Target, chaperone NapD from Gammaproteobacteria: MAAPTHISSLLVHVRPELLAAVKANLRQLEGLELHQESPQGKLVVVLETEHERHILARIEQINALPGVLNAALVYHELLEAEGDAE
Binder, the starting nanobody: QVQLVESGGGLVQAGGSLRLSCAASRRTSRIFSMAWFRQAPGKEREFVAKINRYGTFATYGDSVKGRFTISRDNAEYLVYLQMDSLKPEDTAVYYCAAATRVTNSIGEPAFKYWGQGTQVTVSS

Computed backbone of the complex, before any changes:
């Protein structure tokens, strides 16, 4: 039985003038997908992690990126391991 | 195994519209983002559009932005591509694809499941 997958959504506020640079840095992170953006510098990103502690580590990593003002968890769900493939 | 089946392809005059559909053969919580790619004869397969698991965010290739709209059914096993203002250069085989992991990548290796493709032909 595989461990459950954590799916988390973060609201990331960025300096609007650095939006393109922040997006480029976010796209290099594994298990992360950009899900929404605005020209005012509000981004929604989704994380896939195998453990709760990895969510906090990713938030810290994102908060440390140049141009990021704040990153906060706004939604979290667990996907149970299932026999999707055989 | 998940099978993806495209439908809705055909012949249309330039400036016209067409709607493609893609259905997954099996319900699974592990289909995350879904995408459309296309391949014209003699060209590499190119990214067209991707939609997130929830149907709330889409990414488009530069050549189709503003003309194509990707959407998905809340049941998450159907995805659509609305193609408006079609041009002859949109002529291609269109493929549906599905990712089983969260990824920001739009490259072909990010997608595990692929359909057989549906032909779209835009006449001048």
């Amino acid at each position: 039985m595989a461990a459950p997958t954590h799916i988390s959504s973060l609201l990331v506020h960025v300096r609007p003038e650095l939006l393109a640079a922040v997006k480029a840095n976010l796209r290099q992170l594994e298990g992360l997908e950009l899900h929404q953006e605005s020209p005012q510098g509000k981004l929604v990103v989704v994380l896939e992690t195998e453990h709760e502690r990895h969510i906090l580590a990713r938030i810290e990593q994102i908060n440390a990126l140049p141009g990021v003002l704040n990153a906060a968890l706004v939604y979290h769900e667990l996907l149970e391991a299932e026999g999707d493939a055989e | 195994q998940v099978q993806l089946v495209e439908s809705g392809g055909g012949l249309v005059q330039a400036g016209g519209s067409l709607r493609l559909s893609c259905a997954a053969s099996r319900r699974t919580s592990r289909i995350f983002s879904m995408a459309w790619f296309r391949q014209a004869p003699g060209k590499e397969r190119e990214f067209v559009a991707k939609i997130n698991r929830y149907g709330t965010f889409a990414t488009y290739g530069d050549s189709v932005k503003g003309r194509f709209t990707i959407s998905r059914d809340n049941a998450e096993y159907l995805v659509y591509l609305q193609m408006d203002s079609l041009k002859p250069e949109d002529t291609a085989v269109y493929y549906c694809a599905a990712a089983t992991r969260v990824t920001n990548s739009i490259g072909e290796p990010a997608f595990k499941y692929w359909g057989q493709g549906t032909q779209v032909t835009v006449s001048s």

Every verdict on binding below comes from a computed judgement of the interface, and the structures are computed too; none of it is measured. Residues are numbered sequentially along each chain, not by an antibody scheme.

### F32M + N104S

When introduced into this binder, F32M + N104S improves predicted binding to the target. The comparison is with the starting nanobody, for which the model gives no dependable placement, so the old contacts of Phe32 (CDR1) and Asn104 (CDR3) cannot be read. In the new model, the binder's Met32 lightly touches the target's Ile7 and Leu79. The binder's Ser104 sits against the target's Arg27, and its side chain hydrogen-bonds to the backbone of the target's Leu32, alongside a bond between the two backbones. A small polar serine plausibly suits this spot, but the two replacements come together and neither can be credited alone. Both are carried forward, and this candidate becomes the reference.

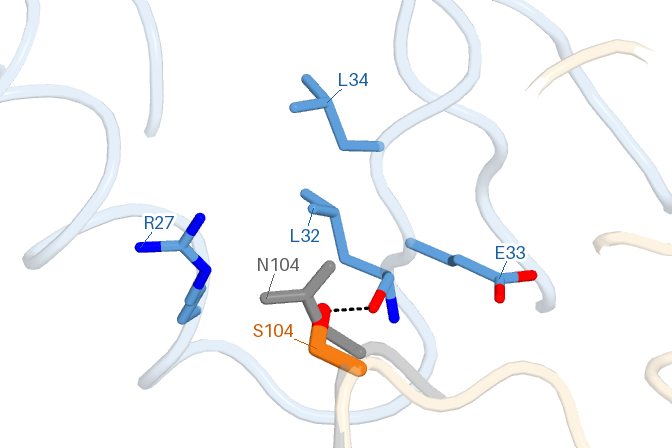
Close-up of N104S, with the old side chain in gray, the new one in orange and the target's Arg27, Leu32, Glu33 and Leu34 in blue. Dashes in these pictures mark polar contacts in a single prediction; the discussion ignores those that don't recur across predictions.

### R30Y

Here is the call for R30Y: binding is predicted to be down. In the reference, the binder's Arg30, in CDR1, hydrogen-bonds to the target's Thr5 and lies against Glu82, an acidic residue in a target loop. With Tyr30 the model no longer settles on a reliable arrangement, so no replacement contacts can be described. Tyrosine is large and polar but carries no positive charge, and losing that charge beside Glu82 probably contributes to the drop. The reference keeps Arg30.

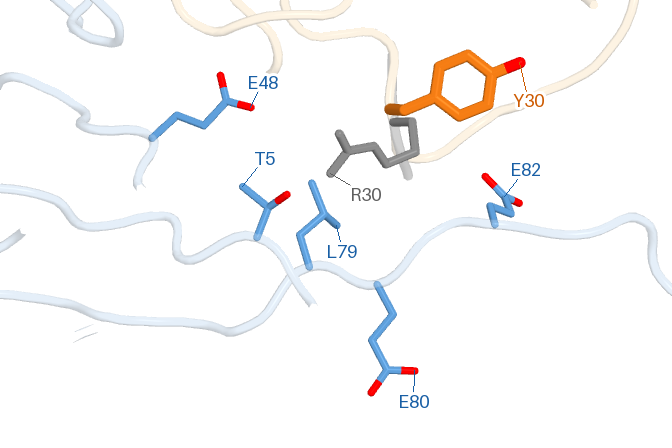
Close-up of R30Y, with the target's Thr5, Glu48, Leu79, Glu80 and Glu82.

### K50H

The K50H variant is predicted to lose affinity for the target. Lys50 lies in CDR2, where the reference pairs its positive charge with the negative charge of the target's Glu33 in a salt bridge. Once histidine takes its place, the predicted complex is too uncertain to show what His50 touches. Histidine is shorter than lysine and often uncharged near neutral pH, so it is likely a weaker partner for Glu33. The reference stays as it is.

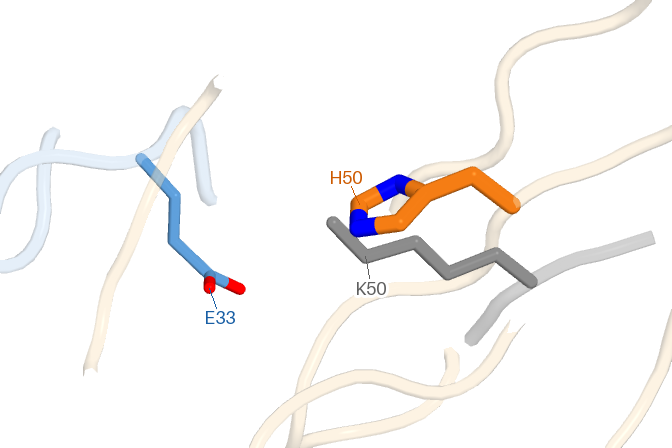
Close-up of K50H, with the target's Glu33.

### Y54K

When introduced into this binder, Y54K has no clear effect on predicted binding to the target. In the reference, the binder's Tyr54, in CDR2, rests against the target's His35, a strand residue. Lys54 finds no lasting partner, and the binder's neighboring Thr56 also gives up its hydrogen bond and its packing with His35. Other binder residues shift in turn: Met32 now packs against the target's Leu79, Asn52 against His35 and Phe57 against Gln36. These gains may offset the losses. The replacement is not carried forward.

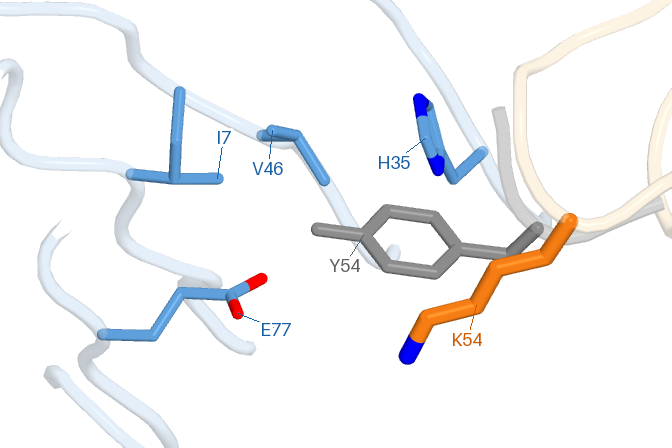
Close-up of Y54K, with the target's Ile7, His35, Val46 and Glu77.

### R30N + Y54A

Here is the call for R30N + Y54A: binding is predicted to be flat. Arg30 of the reference bonds to the target's Thr5 and leans on Glu82; Asn30 keeps only a light touch on Glu82. Tyr54 packs on the target's His35, and the much smaller Ala54 just grazes it. The one gain is the binder's Asn52, which now packs against the target's Glu33.

Two side chains shrink and much contact goes, yet the prediction holds level. The listed contacts do not fully explain why, and the pair cannot show what either replacement does by itself. The reference is unchanged.

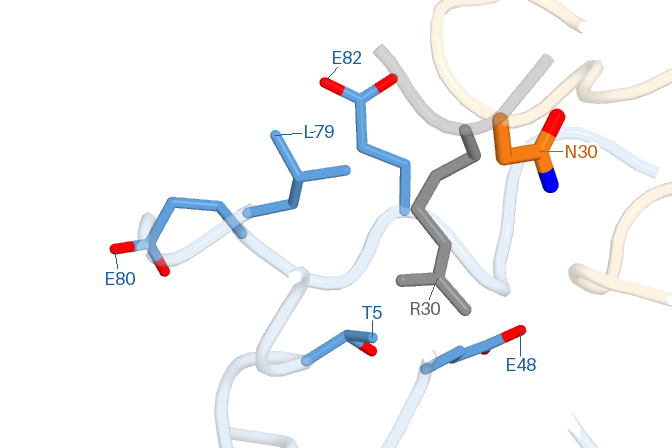
Close-up of R30N, with the target's Thr5, Glu48, Leu79, Glu80 and Glu82.

### R30Y + K50L

The R30Y + K50L variant is predicted to lose a large amount of affinity for the target. Two positively charged binder residues go at once: Arg30, which contacts the target's Thr5 and Glu82, and Lys50, which forms the salt bridge with Glu33. The model offers no trustworthy position for either Tyr30 or Leu50. Leucine is greasy and uncharged, so it cannot answer Glu33 as lysine does, and the missing charges are a likely reason for the fall. R30Y alone is already predicted to be harmful, but K50L is not tried alone, so its share remains unknown. The reference keeps both original residues.

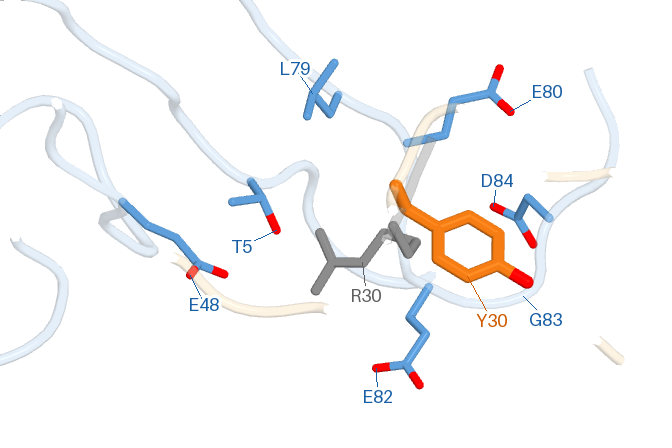
Close-up of R30Y, with the target's Thr5, Glu48, Leu79, Glu80, Glu82, Gly83 and Asp84.

### R101Q

When introduced into this binder, R101Q impairs predicted binding to the target. Arg101 belongs to CDR3, and in the reference it both packs on the target's Glu48 and forms a salt bridge with it. Glutamine is polar and fairly long but neutral, so it can no longer make that bridge. The model does not place Gln101 with any confidence. Loss of the positive charge opposite Glu48 is the simplest inference, and Arg101 stays in the reference.

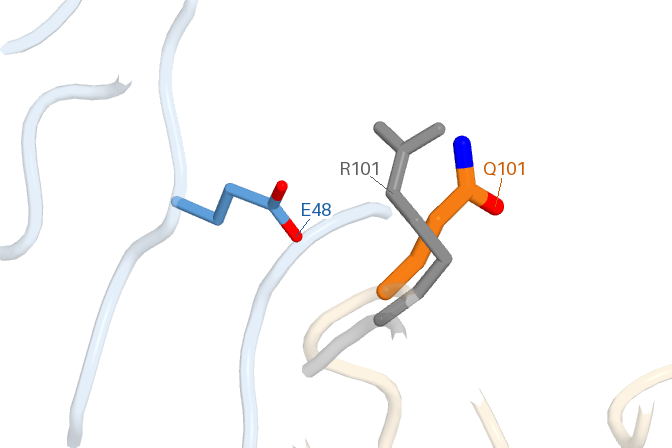
Close-up of R101Q, with the target's Glu48.

### Y54R

Here is the call for Y54R: binding is predicted to be level. Tyr54 gives up its packing on the target's His35, while Arg54 reaches different residues, hydrogen-bonding to the target's Tyr75 and forming a salt bridge with Glu77. The binder's Met32 also packs on the target's Leu79, and its Asn52 on His35. Against this, the binder's Thr56 loses its hydrogen bond and packing with His35, and Phe57 loses its contact with Glu37. The new charge pairing probably does little more than pay for what is lost. The reference keeps Tyr54.

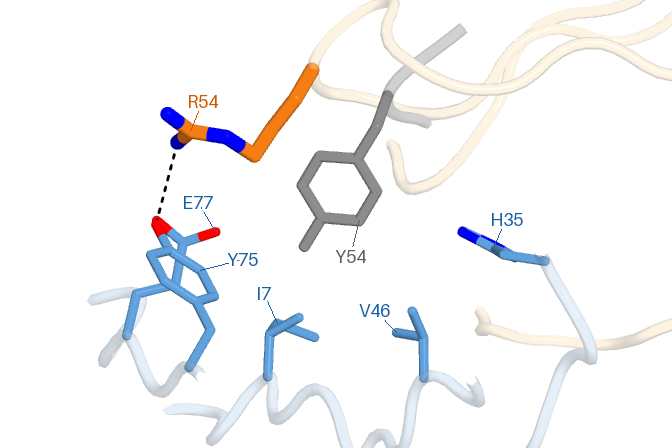
Close-up of Y54R, with the target's Ile7, His35, Val46, Tyr75 and Glu77.

### R30S

The R30S variant is predicted to lose affinity for the target. The binder's Arg30 again starts with its hydrogen bond to the target's Thr5 and its packing on Glu82. Serine is small and neutral, and the model finds no settled arrangement in which to read its contacts. Ser30 has neither the reach nor the charge of arginine, which likely costs it the link to Glu82. The reference is retained.

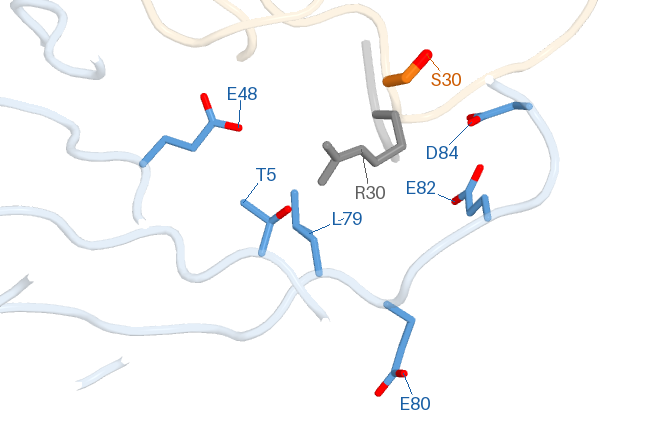
Close-up of R30S, with the target's Thr5, Glu48, Leu79, Glu80, Glu82 and Asp84.

### T103S

When introduced into this binder, T103S has no clear effect on predicted binding to the target. Thr103, in CDR3, makes only slight contact with the target's Leu32 and Glu33, and Ser103 does the same. Elsewhere, the binder's Thr56 loses its packing on the target's His35. Serine keeps threonine's hydroxyl and drops only a methyl group, so a small change at a lightly used position plausibly matters little. The reference keeps Thr103.

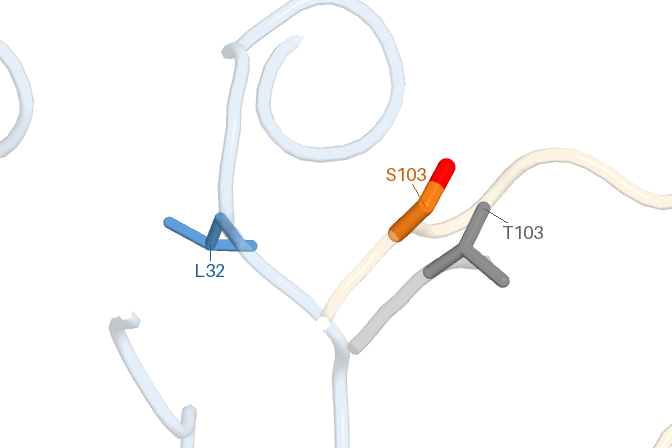
Close-up of T103S, with the target's Leu32.

### R53K

Here is the call for R53K: binding is predicted to be unchanged. In the reference, the binder's Arg53, in CDR2, forms a salt bridge with the target's Glu77. Lys53 carries the same positive charge, yet it shows no steady contact with the target. Since the bridge disappears without a predicted penalty, it probably contributes little in this design. Arg53 remains in the reference.

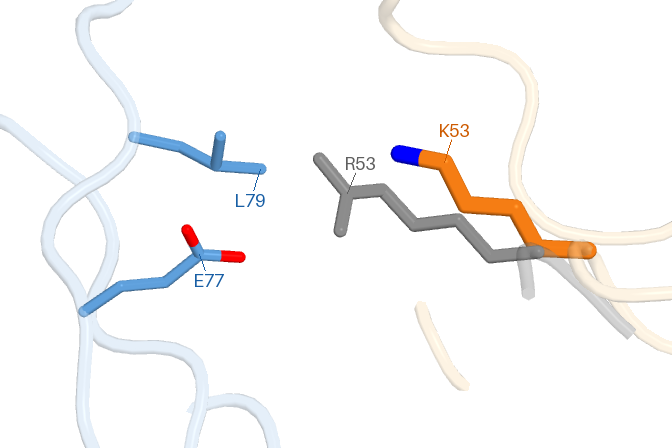
Close-up of R53K, with the target's Glu77 and Leu79.

### Y54F + T103L

The Y54F + T103L variant is predicted to lose affinity for the target. Tyr54 of the reference packs on the target's His35, and Thr103 lightly touches Leu32 and Glu33. For Phe54 and Leu103, the model gives no clear picture of the contacts. Both replacements remove a hydroxyl group, and Leu103 adds greasy bulk close to the charged Glu33. Either change could be to blame, and this pair cannot separate them. Neither is carried forward.

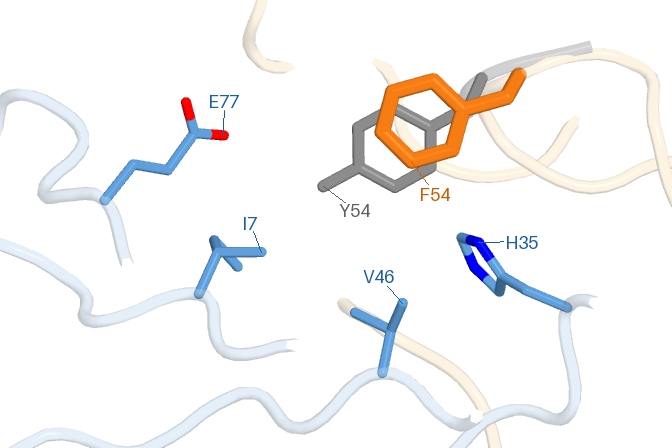
Close-up of Y54F, with the target's Ile7, His35, Val46 and Glu77.

### S29N

When introduced into this binder, S29N leaves predicted binding to the target about the same. Ser29, in CDR1, brushes the target's Leu79 and Glu82. Asn29 brushes Leu79 and Glu80 instead. One small polar residue replaces another and the contact stays slight, which fits a flat result. The reference keeps Ser29.

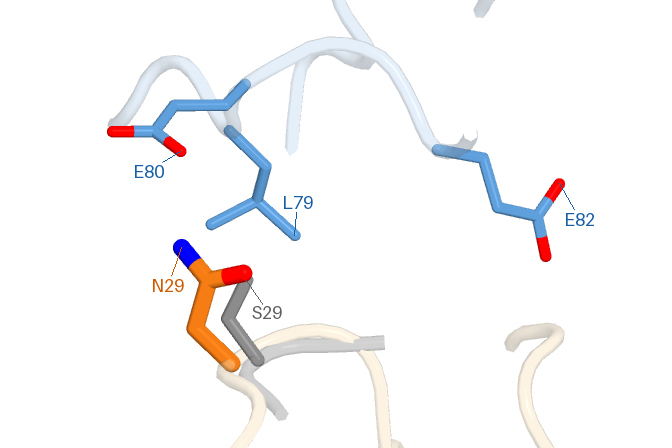
Close-up of S29N, with the target's Leu79, Glu80 and Glu82.

### R53T

Here is the call for R53T: binding is predicted to be up, and by a large margin. The binder's Arg53 gives up its salt bridge with the target's Glu77. Thr53 turns to the target's Glu33 instead, with one hydrogen bond from its backbone and another from its side chain. The binder's Asn52 also gains a side-chain hydrogen bond to the backbone of the target's Leu34.

There are costs: the binder's Lys50 loses its salt bridge with Glu33, and Phe57 its packing on His35. A short side chain with a hydroxyl seems to suit this position better than a long charged one. Thr53 is carried forward with Met32 and Ser104, and this candidate is the new reference.

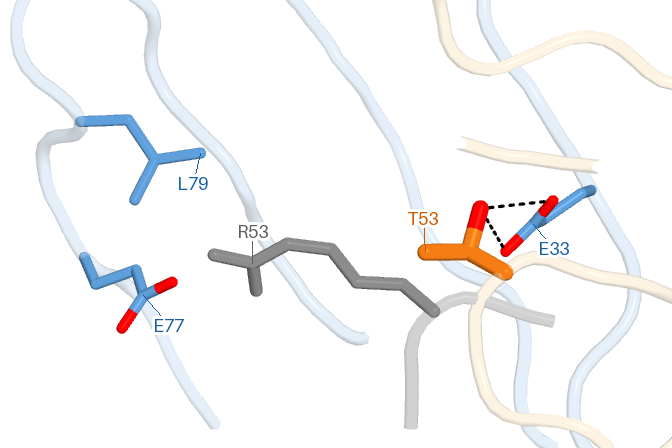
Close-up of R53T, with the target's Glu33, Glu77 and Leu79.

### Y54L

The Y54L variant is predicted to lose a great deal of affinity for the target. In the new reference, Tyr54 packs on both His35 and Val46 of the target. Leucine is still greasy, but it has neither an aromatic ring nor a hydroxyl, and the model cannot place it reliably. The missing ring is not a sufficient explanation, because lysine and arginine also lack one and were predicted to hold level in the earlier reference. The contacts leave the size of this drop unexplained. Tyr54 stays.

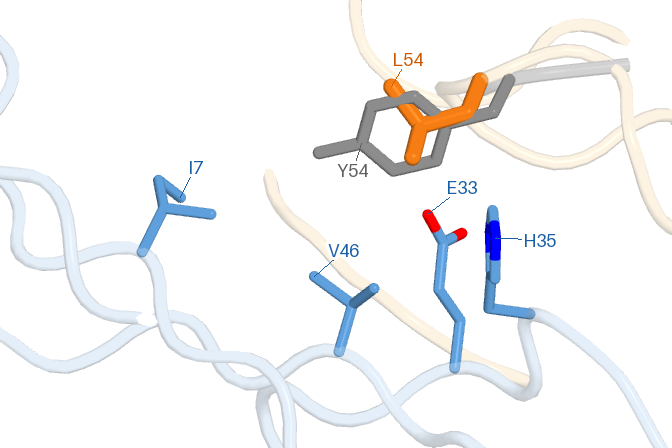
Close-up of Y54L, with the target's Ile7, Glu33, His35 and Val46.

### S33K

When introduced into this binder, S33K strongly impairs predicted binding to the target. Ser33, in CDR1, only grazes the target's Glu33 in the reference. Lysine's charge might look attractive beside that glutamate, but the model finds no convincing arrangement for Lys33. Lysine is much larger than serine, so its bulk may disturb the interface more than its charge helps. Ser33 stays in the reference.

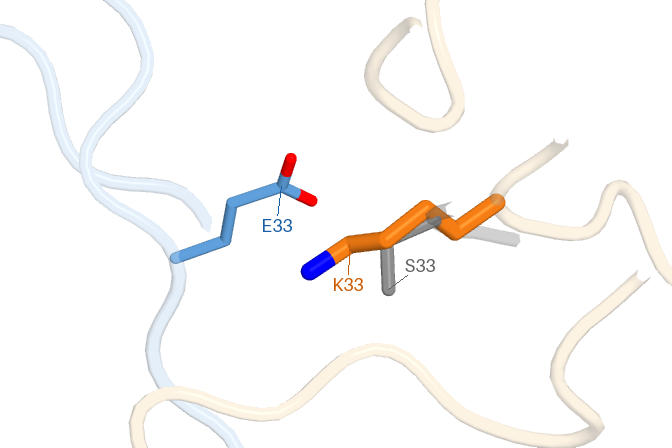
Close-up of S33K, with the target's Glu33.

### R101Y

Here is the call for R101Y: binding is predicted to be far down. The binder's Arg101 packs on the target's Glu48 and forms a salt bridge with it. Tyrosine brings an aromatic ring but no positive charge, and its contacts cannot be read with confidence. As with glutamine at this position, the lost charge is a likely cause. Arg101 is kept.

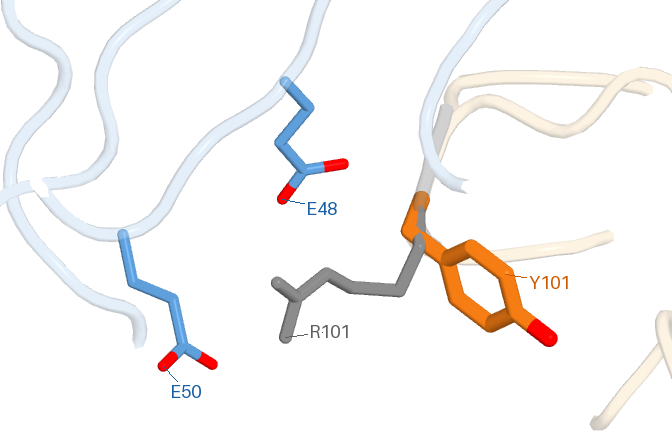
R101Y laid onto the earlier design's pose, with the target's Glu48 and Glu50.

### F57Y

The F57Y variant is predicted to gain affinity for the target. Phe57, in CDR2, packs on the target's Leu34 and Glu37. Tyr57 keeps both contacts, adds packing on His35 and hydrogen-bonds to the target's Lys23. Elsewhere, the binder's Arg30 gains a salt bridge with the target's Glu82. Tyrosine keeps the aromatic ring and adds a hydroxyl, which probably accounts for the new bond to Lys23. Tyr57 is carried forward, and this candidate becomes the reference.

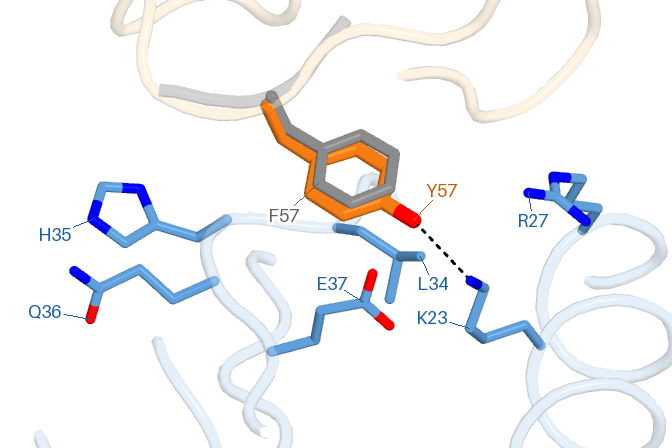
Close-up of F57Y, with the target's Lys23, Arg27, Leu34, His35, Gln36 and Glu37.

### The final design

This last reference is the overall best: the starting nanobody with F32M + N104S + R53T + F57Y. It is predicted to bind far better than the start, though the model is only moderately confident in the interface.

Final binder: QVQLVESGGGLVQAGGSLRLSCAASRRTSRIMSMAWFRQAPGKEREFVAKINTYGTYATYGDSVKGRFTISRDNAEYLVYLQMDSLKPEDTAVYYCAAATRVTSSIGEPAFKYWGQGTQVTVSS

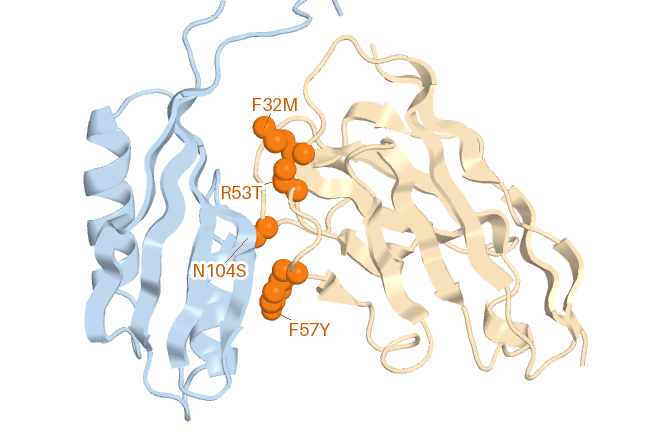
The whole final complex, with the target in pale blue, the binder in pale orange and the side chains that differ from the start as orange spheres.

### What this target wants from a binder

The predictions favor a binder that answers the target's acidic residues with well-placed positive charge. Arg101 is the clearest case: it faces Glu48 and Glu50, and both neutral replacements are predicted to hurt. Arg30, which faces Glu82, is also best kept, since tyrosine and serine are each predicted to be worse, although asparagine holds level when paired with Y54A. Lys50 is less certain. Histidine is predicted to be worse there, yet the final design does well without the lysine's salt bridge to Glu33.

Along the target strand from Leu32 to Glu37, the predictions favor compact polar groups and aromatic rings. Position 53 suits threonine, whereas the long, charged arginine and lysine do less well. Position 57 suits tyrosine, which combines packing with a hydrogen bond. Asn52, Thr56 and Ser104 add hydrogen bonds to this strand, and Val102 packs beside it. Of these four, only Ser104 is a replacement, and it arrived together with Met32.

Position 54 is best left as tyrosine: lysine and arginine merely hold level, and leucine is predicted to be far worse. Positions 29 and 103 tolerate small polar swaps. What to avoid is losing the charge at Arg101, putting a bulky lysine at position 33, and assuming that any extra charge near an acidic residue will help.